Q: The target is a GDSL-type esterase/lipase family protein from Actinomycetes, possibly a single domain of it: MLAQSGVRWLIVLAGVNDIGTAPATRPAQKRVAEDLIAAYEQIVVRAHAHDIRVYGGTLTPFGGNIPYDDAPGHREGARQTVNDWIRTGGRFDAVIDFDRAARDPAAPRRLLAELDLGDRLHLNPAGHRALADAVPAGLLTA

The starting minibinder is: MSKIIRLKDEAELAFKILDILEEQDGDKIRILVIFPSDPDYFEVRIATPKGTRYYRVPNDRPEELLEEVRRD

The two are predicted to dock like this:
Amino acid sequence: MLAQSGVRWLIVLAGVNDIGTAPATRPAQKRVAEDLIAAYEQIVVRAHAHDIRVYGGTLTPFGGNIPYDDAPGHREGARQTVNDWIRTGGRFDAVIDFDRAARDPAAPRRLLAELDLGDRLHLNPAGHRALADAVPAGLLTA
Amino acid sequence: MSKIIRLKDEAELAFKILDILEEQDGDKIRILVIFPSDPDYFEVRIATPKGTRYYRVPNDRPEELLEEVRRD
């Protein structure tokens, strides 16, 4: 019996494009959130079959981005639904709270201005550093 | 025109990459990271004992990424 010991960790920092490219309607965004959660669960199942730990990153905000931020807020609603599941669902081996690391505490639907590449969606180099710093040191030492 | 890649597509590609690396020379992969990328590109970082391998390809050509991983 050979154990696969080479790959130890999988960090998932993805999903915002699923929200941003689906129609900005309540039914479509409910479906997107459900599909993302199902996909995260399948990633965990497949990684665990390979003896890989999976760390889930919360989705960072896109308030003020065109076209992701819709006026009714259905996409923000989906982001919050997915982030609540990531934080509380218990399926990932640990959570990395990238949303908290990158958001403006005074306006949590927006990126901190100093981390914003300029489009209110993508991060500049300081933002990428902030995400890296958000990874708890103990998660990657095993 | 590149297609917007979805999480399930990124995950499937990541696991195909894992299969390739497992077959090659037994190098141990420490970290495989799925990043959100530019809507037109797929990006993967792989930490190995030989160093970090970084790949970026248009998201409508995922097989080119697999070919690059096989060559390295």
């Amino acid at each position: 019996m050979l154990a696969q010991s080479g790959v130890r960790w999988l960090i998932v920092l993805a999903g915002v494009n699923d929200i941003g490219t689906a129609p900005a309607t309540r039914p479509a965004q409910k479906r997107v959130a459900e599909d993302l959660i199902a996909a995260y669960e399948q990633i965990v199942v497949r990684a665990h079959a390979h003896d890989i730990r999976v760390y889930g990153g919360t989705l960072t905000p896109f308030g003020g981005n065109i076209p992701y931020d819709d006026a009714p807020g259905h996409r923000e609603g989906a982001r919050q639904t997915v982030n609540d599941w990531i934080r509380t669902g218990g399926r990932f081996d640990a959570v990395i709270d990238f949303d908290r690391a990158a958001r403006d505490p005074a306006a949590p639907r927006r990126l901190l201005a100093e981390l914003d590449l300029g489009d209110r969606l993508h991060l500049n180099p300081a933002g990428h550093r902030a995400l890296a710093d958000a990874v708890p040191a103990g998660l990657l030492t095993a | 025109m590149s297609k917007i890649i979805r999480l399930k597509d990124e995950a499937e590609l990541a696991f195909k990459i894992l299969d390739i690396l497992e077959e090659q020379d037994g190098d141990k992969i420490r970290i495989l990271v799925i990043f959100p990328s530019d809507p037109d590109y797929f990006e993967v970082r792989i930490a190995t004992p030989k160093g970090t391998r970084y790949y970026r390809v248009p998201n409508d050509r995922p097989e080119e990424l697999l070919e690059e991983v096989r060559r390295d």

Where do they meet?

A: Every structure and outcome here is predicted, not measured. The binder's first strand and preceding loop pair with the target's backbone from G6 to L13. Its first helix lies against target L36, A39, Y40, I43, R46 and A47.

Q: How does a variant with binder mutations K28→L, in that loop, and F35→N, in the strand, fare?

A: It is predicted to fare worse than the start, which remains the parent sequence. K28 rested against target G6 and F35 against target L13, but the variant has no reliable placement, so neither mutation can be singled out.

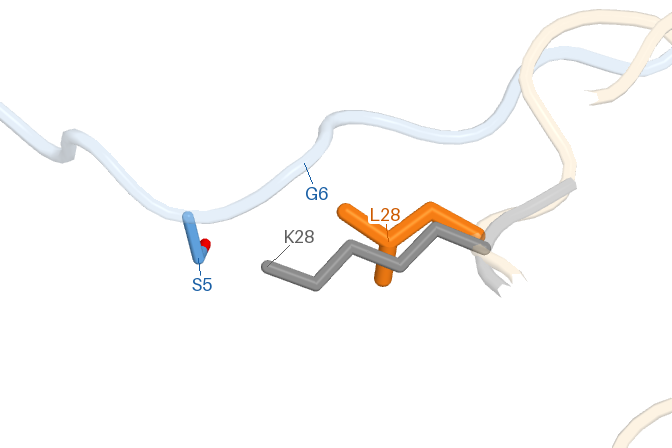
K28→L near target S5 and G6, with the old side chain gray, the new one orange and target residues blue. In every panel, a dashed line is a polar contact in that particular model; some don't hold up in repeat predictions, and the text doesn't count them.

Q: Do E12→Y and L18→G in the helix, with P39→L after the strand, improve recognition?

A: No, predicted recognition worsens greatly, and no dependable pose emerges. Tyrosine cannot keep E12's salt bridge to target R46, and glycine has no side chain to replace L18 against target V7 and H50. Either loss could matter, while P39 had no stable contact.

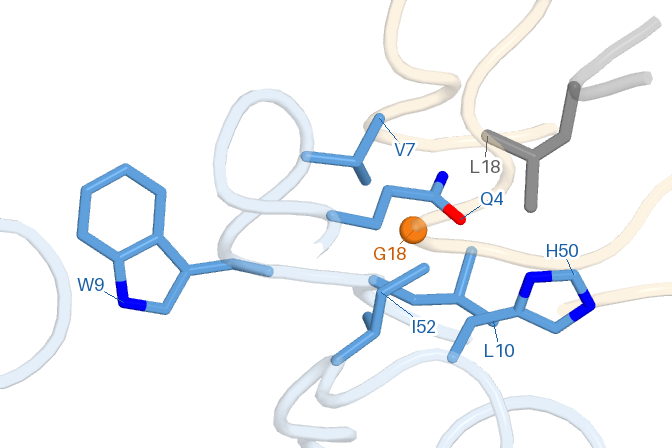
L18→G overlaid on the parent's pose, near target V7, L10, H50 and I52.

Q: Are E22→N, in the helix, and F35→R favorable?

A: They are predicted to be neutral, so the parent sequence stays. Position 22 holds no lasting contact either way. R35 leaves target L13 to hydrogen-bond with target H128, while binder L32 loses its backbone bond to target I11. Gain and loss may cancel.

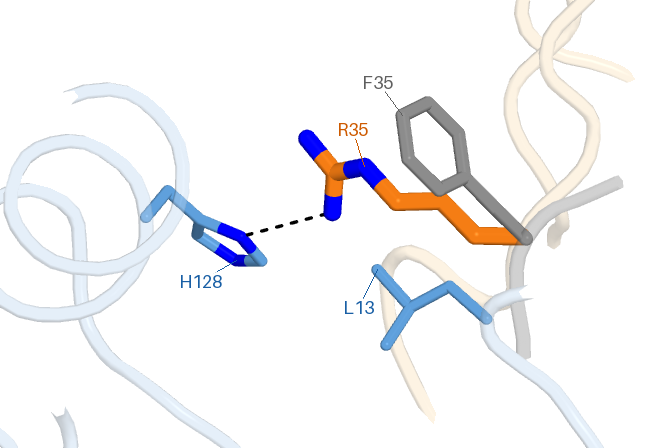
F35→R with target L13 and H128.

Q: How does E22→Q fare with the loop mutation I29→L?

A: About equally in the prediction, and neither is kept. Q22 only grazes target R8. L29 loses isoleucine's backbone bonds to target G6 and V7, suggesting that this loop arrangement is dispensable.

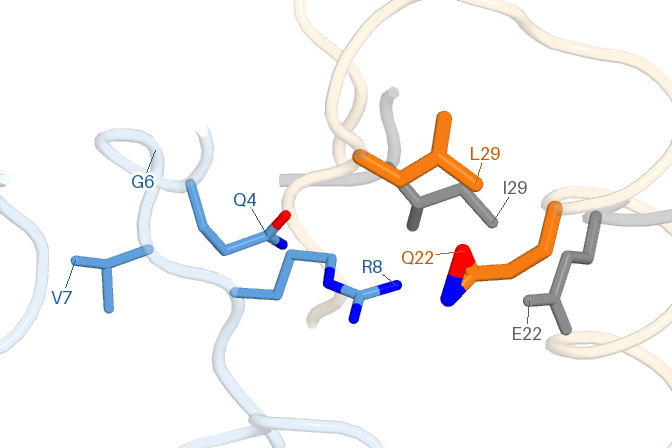
I29→L and E22→Q near target G6, V7 and R8.

Q: Do R30→D and P36→S, just before and within the strand, improve recognition?

A: Yes, predicted recognition improves, and both enter the parent sequence. D30 keeps backbone bonds to target R8 and W9 while removing a positive charge near R8. Proline lay against target A14, whereas S36 bonds to the backbone of target L13 and to N17. Less repulsion could help, as could serine's backbone NH, which proline lacks.

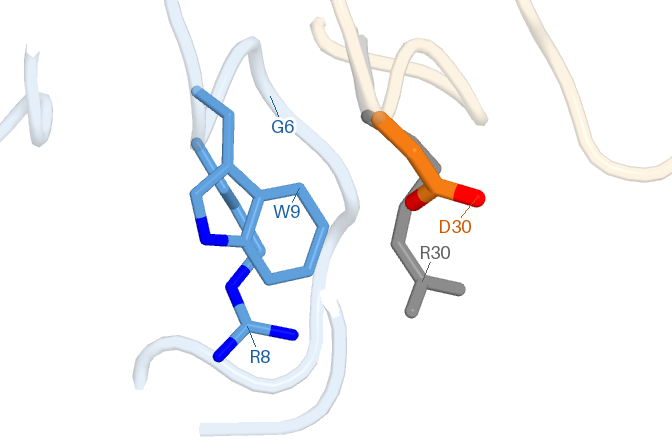
R30→D beside target G6, R8 and W9.

Q: Are L7→V, early in the helix, and F35→M favorable?

A: Yes, the prediction is favorable, and both carry forward. V7 keeps the backbone bond to target D18 and still meets L36 and Y40, trading A39 and I43 for A14. M35 only brushes target L13 and H128. Compact valine may seat the helix better, though its effect is not isolated.

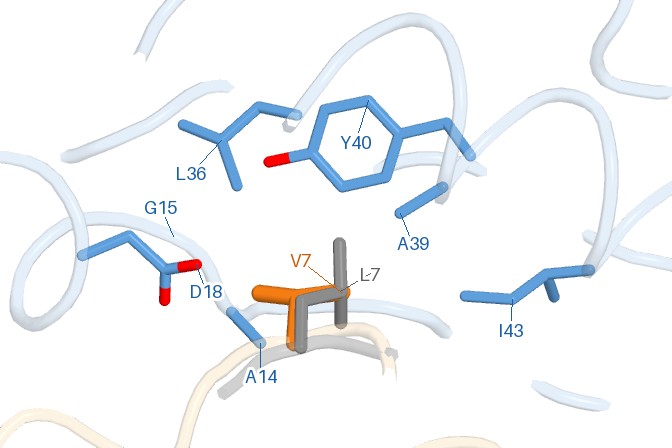
L7→V among target A14, D18, L36, A39, Y40 and I43.

Q: How do V7→A and A11→N, both in the helix, fare?

A: Far worse, by prediction. A7 retains the backbone bond to target D18 but loses all of valine's packing. N11 still touches target I43 and adds a hydrogen bond to the A39 backbone, which apparently cannot compensate for the lost nonpolar contact.

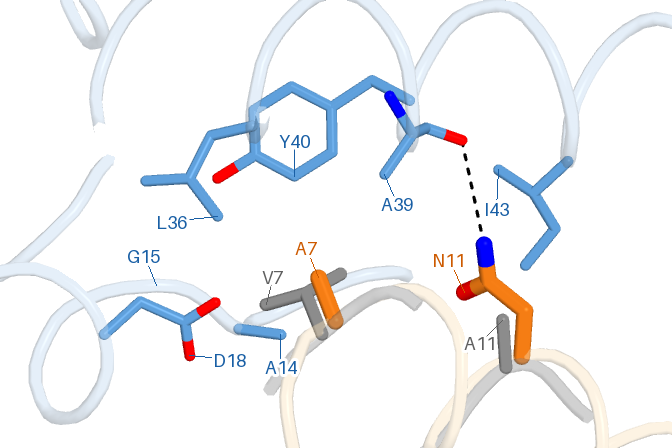
V7→A and A11→N near target A14, D18, L36, A39 and I43.

Q: Does V7→S, with D27→N in the loop and I34→V in the strand, improve recognition?

A: No, predicted recognition worsens sharply, leaving the pose uncertain. D27 only skimmed target R8, while I34 lay on target L10 and paired with I11 and L13. Small, polar serine plausibly suits valine's largely hydrophobic niche poorly, though the other mutations may contribute.

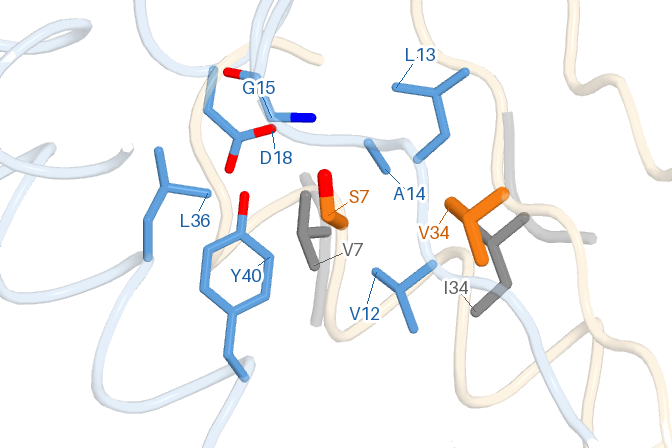
V7→S and I34→V overlaid on the parent's pose, near target V12, L13, A14, L36 and Y40.

Q: Are I5→L before the helix, L18→F within it and I31→V in the strand favorable?

A: Yes, they are predicted to be favorable, and all join the parent sequence. L18 hardly reached target I52, but F18 lies against R8, L10 and I52, perhaps filling spare room. V31 exchanges packing on target I11 and L140 for backbone bonds to target V7 and W9. Position 5 remains marginal, near target D18.

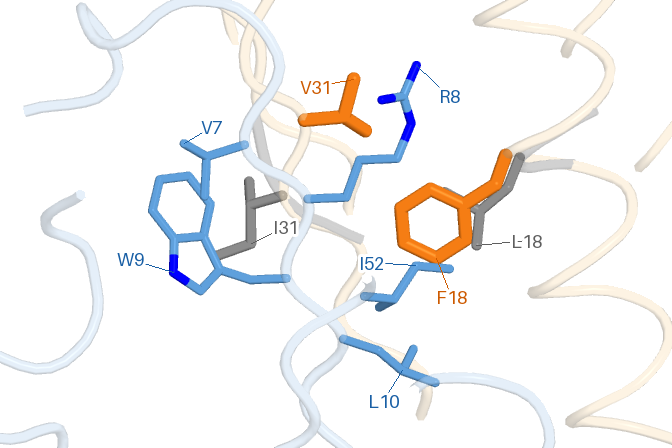
I31→V and L18→F near target V7, R8, W9, L10 and I52, with the old binder overlaid on the new pose.

Q: How do the helix mutations R6→H, F15→M and F18→Y fare?

A: They are predicted to fare much worse. H6 hydrogen-bonds to target D18 instead of T21. M15 keeps target R46 and A47 but loses L10, I43 and I52. Y18 bonds to the target's W9 backbone but also leaves L10. Thinner packing over this hydrophobic patch is a likely cause.

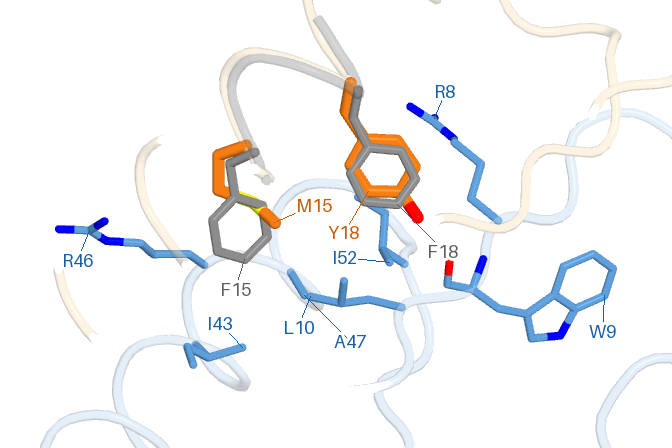
F15→M and F18→Y near target W9, L10, I43, R46 and I52.

Q: Do A11→Y in the helix and I34→T in the strand improve recognition?

A: No, predicted recognition is far poorer. Y11 adds target L10 and V12 to alanine's contact with I43, but the binder shifts, and its F15 and F18 both leave L10. T34 loses isoleucine's hold on target I11. The bulky tyrosine may be wedging the helix out of place.

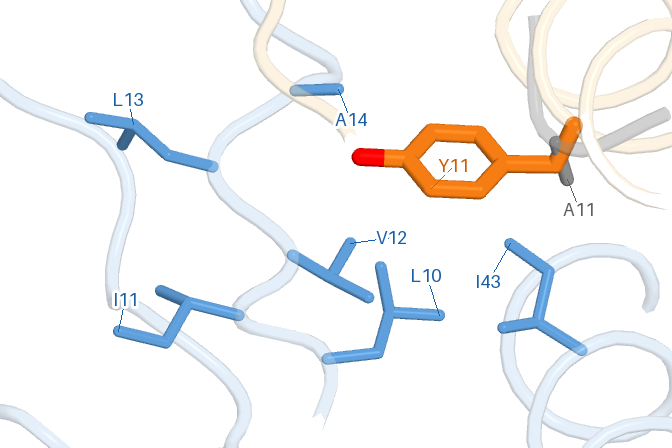
A11→Y near target L10, V12 and I43.

Q: Are S36→M and S37→Y, late in the strand, favorable?

A: No, they are predicted to be strongly unfavorable. M36 only brushes target L13, where serine packed. Y37 swaps light contacts with target L13 to G15 and N17 for V16, and binder D30 loses its bond to target G6. Larger side chains may fit poorly here.

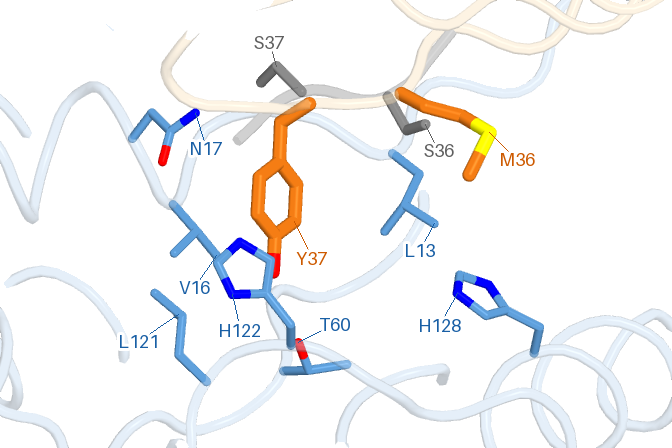
S36→M and S37→Y near target L13, V16, N17 and H128.

Q: How do E10→N and F15→L, in the helix, fare?

A: About equally in the model, so the parent sequence is unchanged. L15 touches target R46 and H50, giving up L10, I43, A47 and I52, and binder E12 loses its salt bridge. However, N10, replacing a glutamate that grazed target A14, takes up I43, and binder A14 meets target L10. This repacking may compensate.

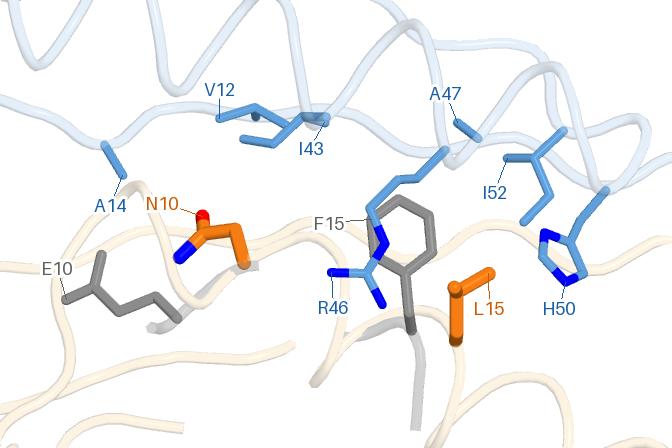
F15→L and E10→N near target A14, I43, R46 and H50.

Q: Do E12→D in the helix and D38→L at the strand's end improve recognition?

A: Yes, predicted recognition improves, and both are kept. The shorter D12 preserves the salt bridge to target R46. L38 keeps the backbone bond to target N17 but loses H122. Binder L5 now settles on target D18, D35 and L36 as binder R6 releases T21. That new packing may explain the gain.

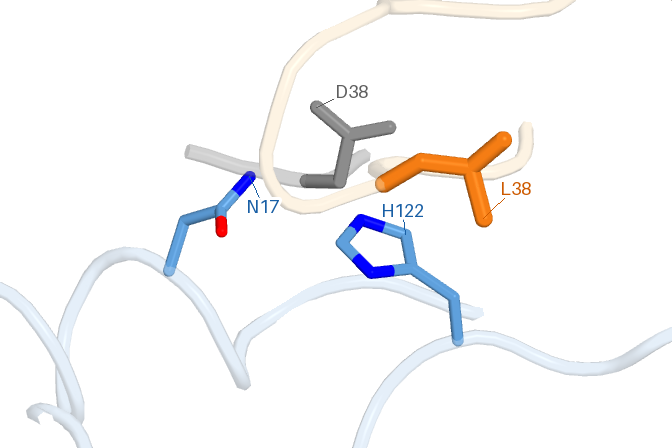
D38→L with target N17 and H122.

Q: Are F15→M and the loop mutation K28→H favorable?

A: No, the prediction is strongly unfavorable. Position 28 skims target Q4 to G6 either way. M15 gains target H50 but loses L10 and I43, and binder L5's packing disappears. Flexible methionine seems a poor substitute for the ring, though it is never tested alone.

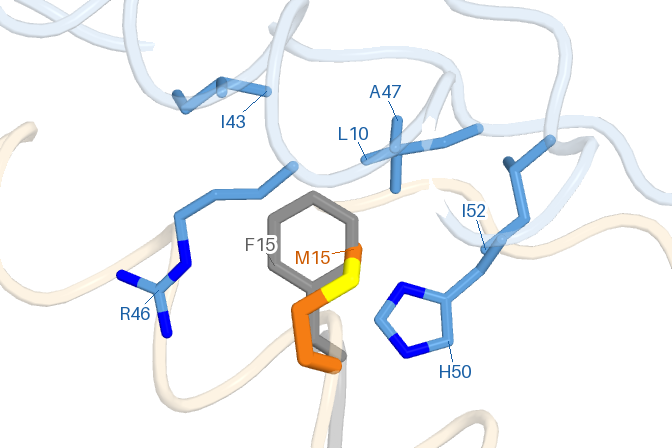
F15→M among target L10, I43, R46, A47, H50 and I52.

Q: How do R6→S and E22→D in the helix fare with S37→D in the strand?

A: They are predicted to fare worse. S6 loses arginine's backbone bond to target D18, and binder L5 loses its packing. D22 turns a faint contact with target R8 into a salt bridge. D37 keeps the pairing with target L13 and bonds to G15 instead of N17, but brings negative charge near D18. The losses and repulsion seem to outweigh the new bonds.

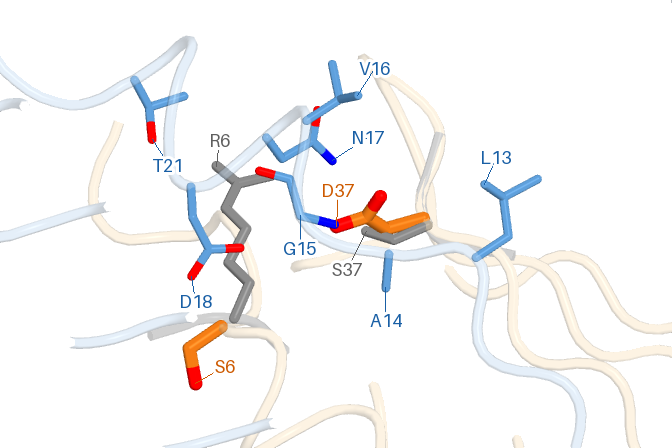
S37→D and R6→S near target L13, G15, N17 and D18.

Q: Does R6→S with T48→D, in the second strand, improve recognition?

A: No, predicted recognition worsens markedly. Again the bond to target D18 and binder L5's packing vanish, suggesting that R6 helps position this end of the helix. Position 48 stays clear of the target, so the contacts do not explain why this drop is larger.

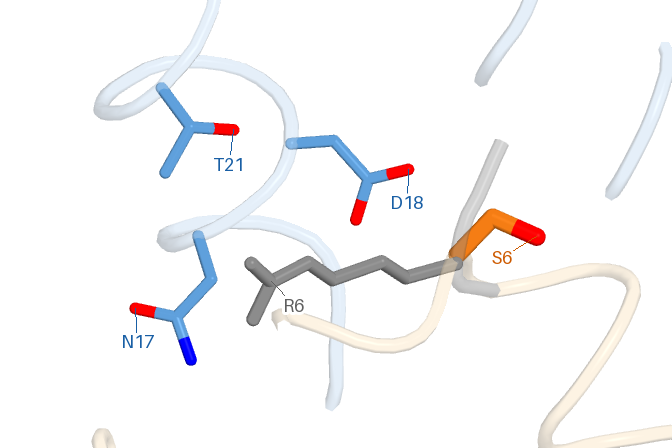
R6→S near target N17, D18 and T21.

Q: Which design comes out best overall?

A: The one carrying I5→L, L7→V, E12→D, L18→F, R30→D, I31→V, F35→M, P36→S and D38→L. It is predicted to be far better than the start, with a confidently modelled interface.

Its sequence is: MSKILRVKDEADLAFKIFDILEEQDGDKIDVLVIMSSLPDYFEVRIATPKGTRYYRVPNDRPEELLEEVRRD

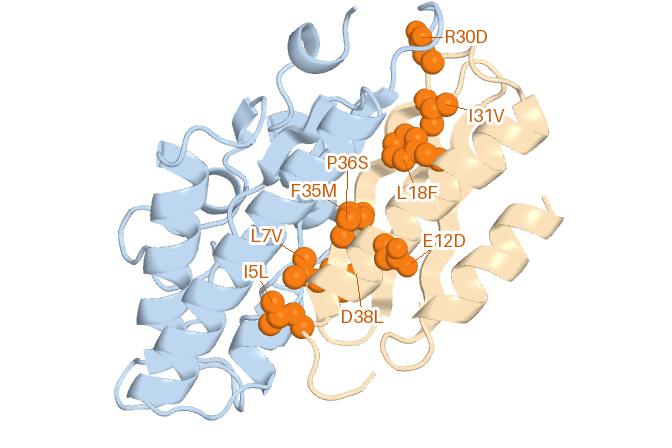
The final complex, with the target pale blue, the binder pale orange and side chains differing from the start as orange spheres.

Q: What does this target want from a binder?

A: The predictions favor a strand paired with the target's backbone from V7 to L13, here through binder V31, V33, M35 and S37, with hydrophobic side chains at 32 to 35 covering target W9 to V12. They favor aspartate over arginine at 30, near target R8, and small serines at 36 and 37.

Along and just before the helix, they favor L5 and V7 against target L36, R6 beside target D18, a small residue at 11 against target I43, and an acid at 12 for target R46. Phenylalanines at 15 and 18 cover target L10 and I52, although leucine at 15 is tolerated alongside N10.

They disfavor alanine or serine at 7, bulk at 11, 36 or 37, methionine at 15, serine at 6 and added negative charge near target D18. Because these mutations all come in combinations, each preference is an inference.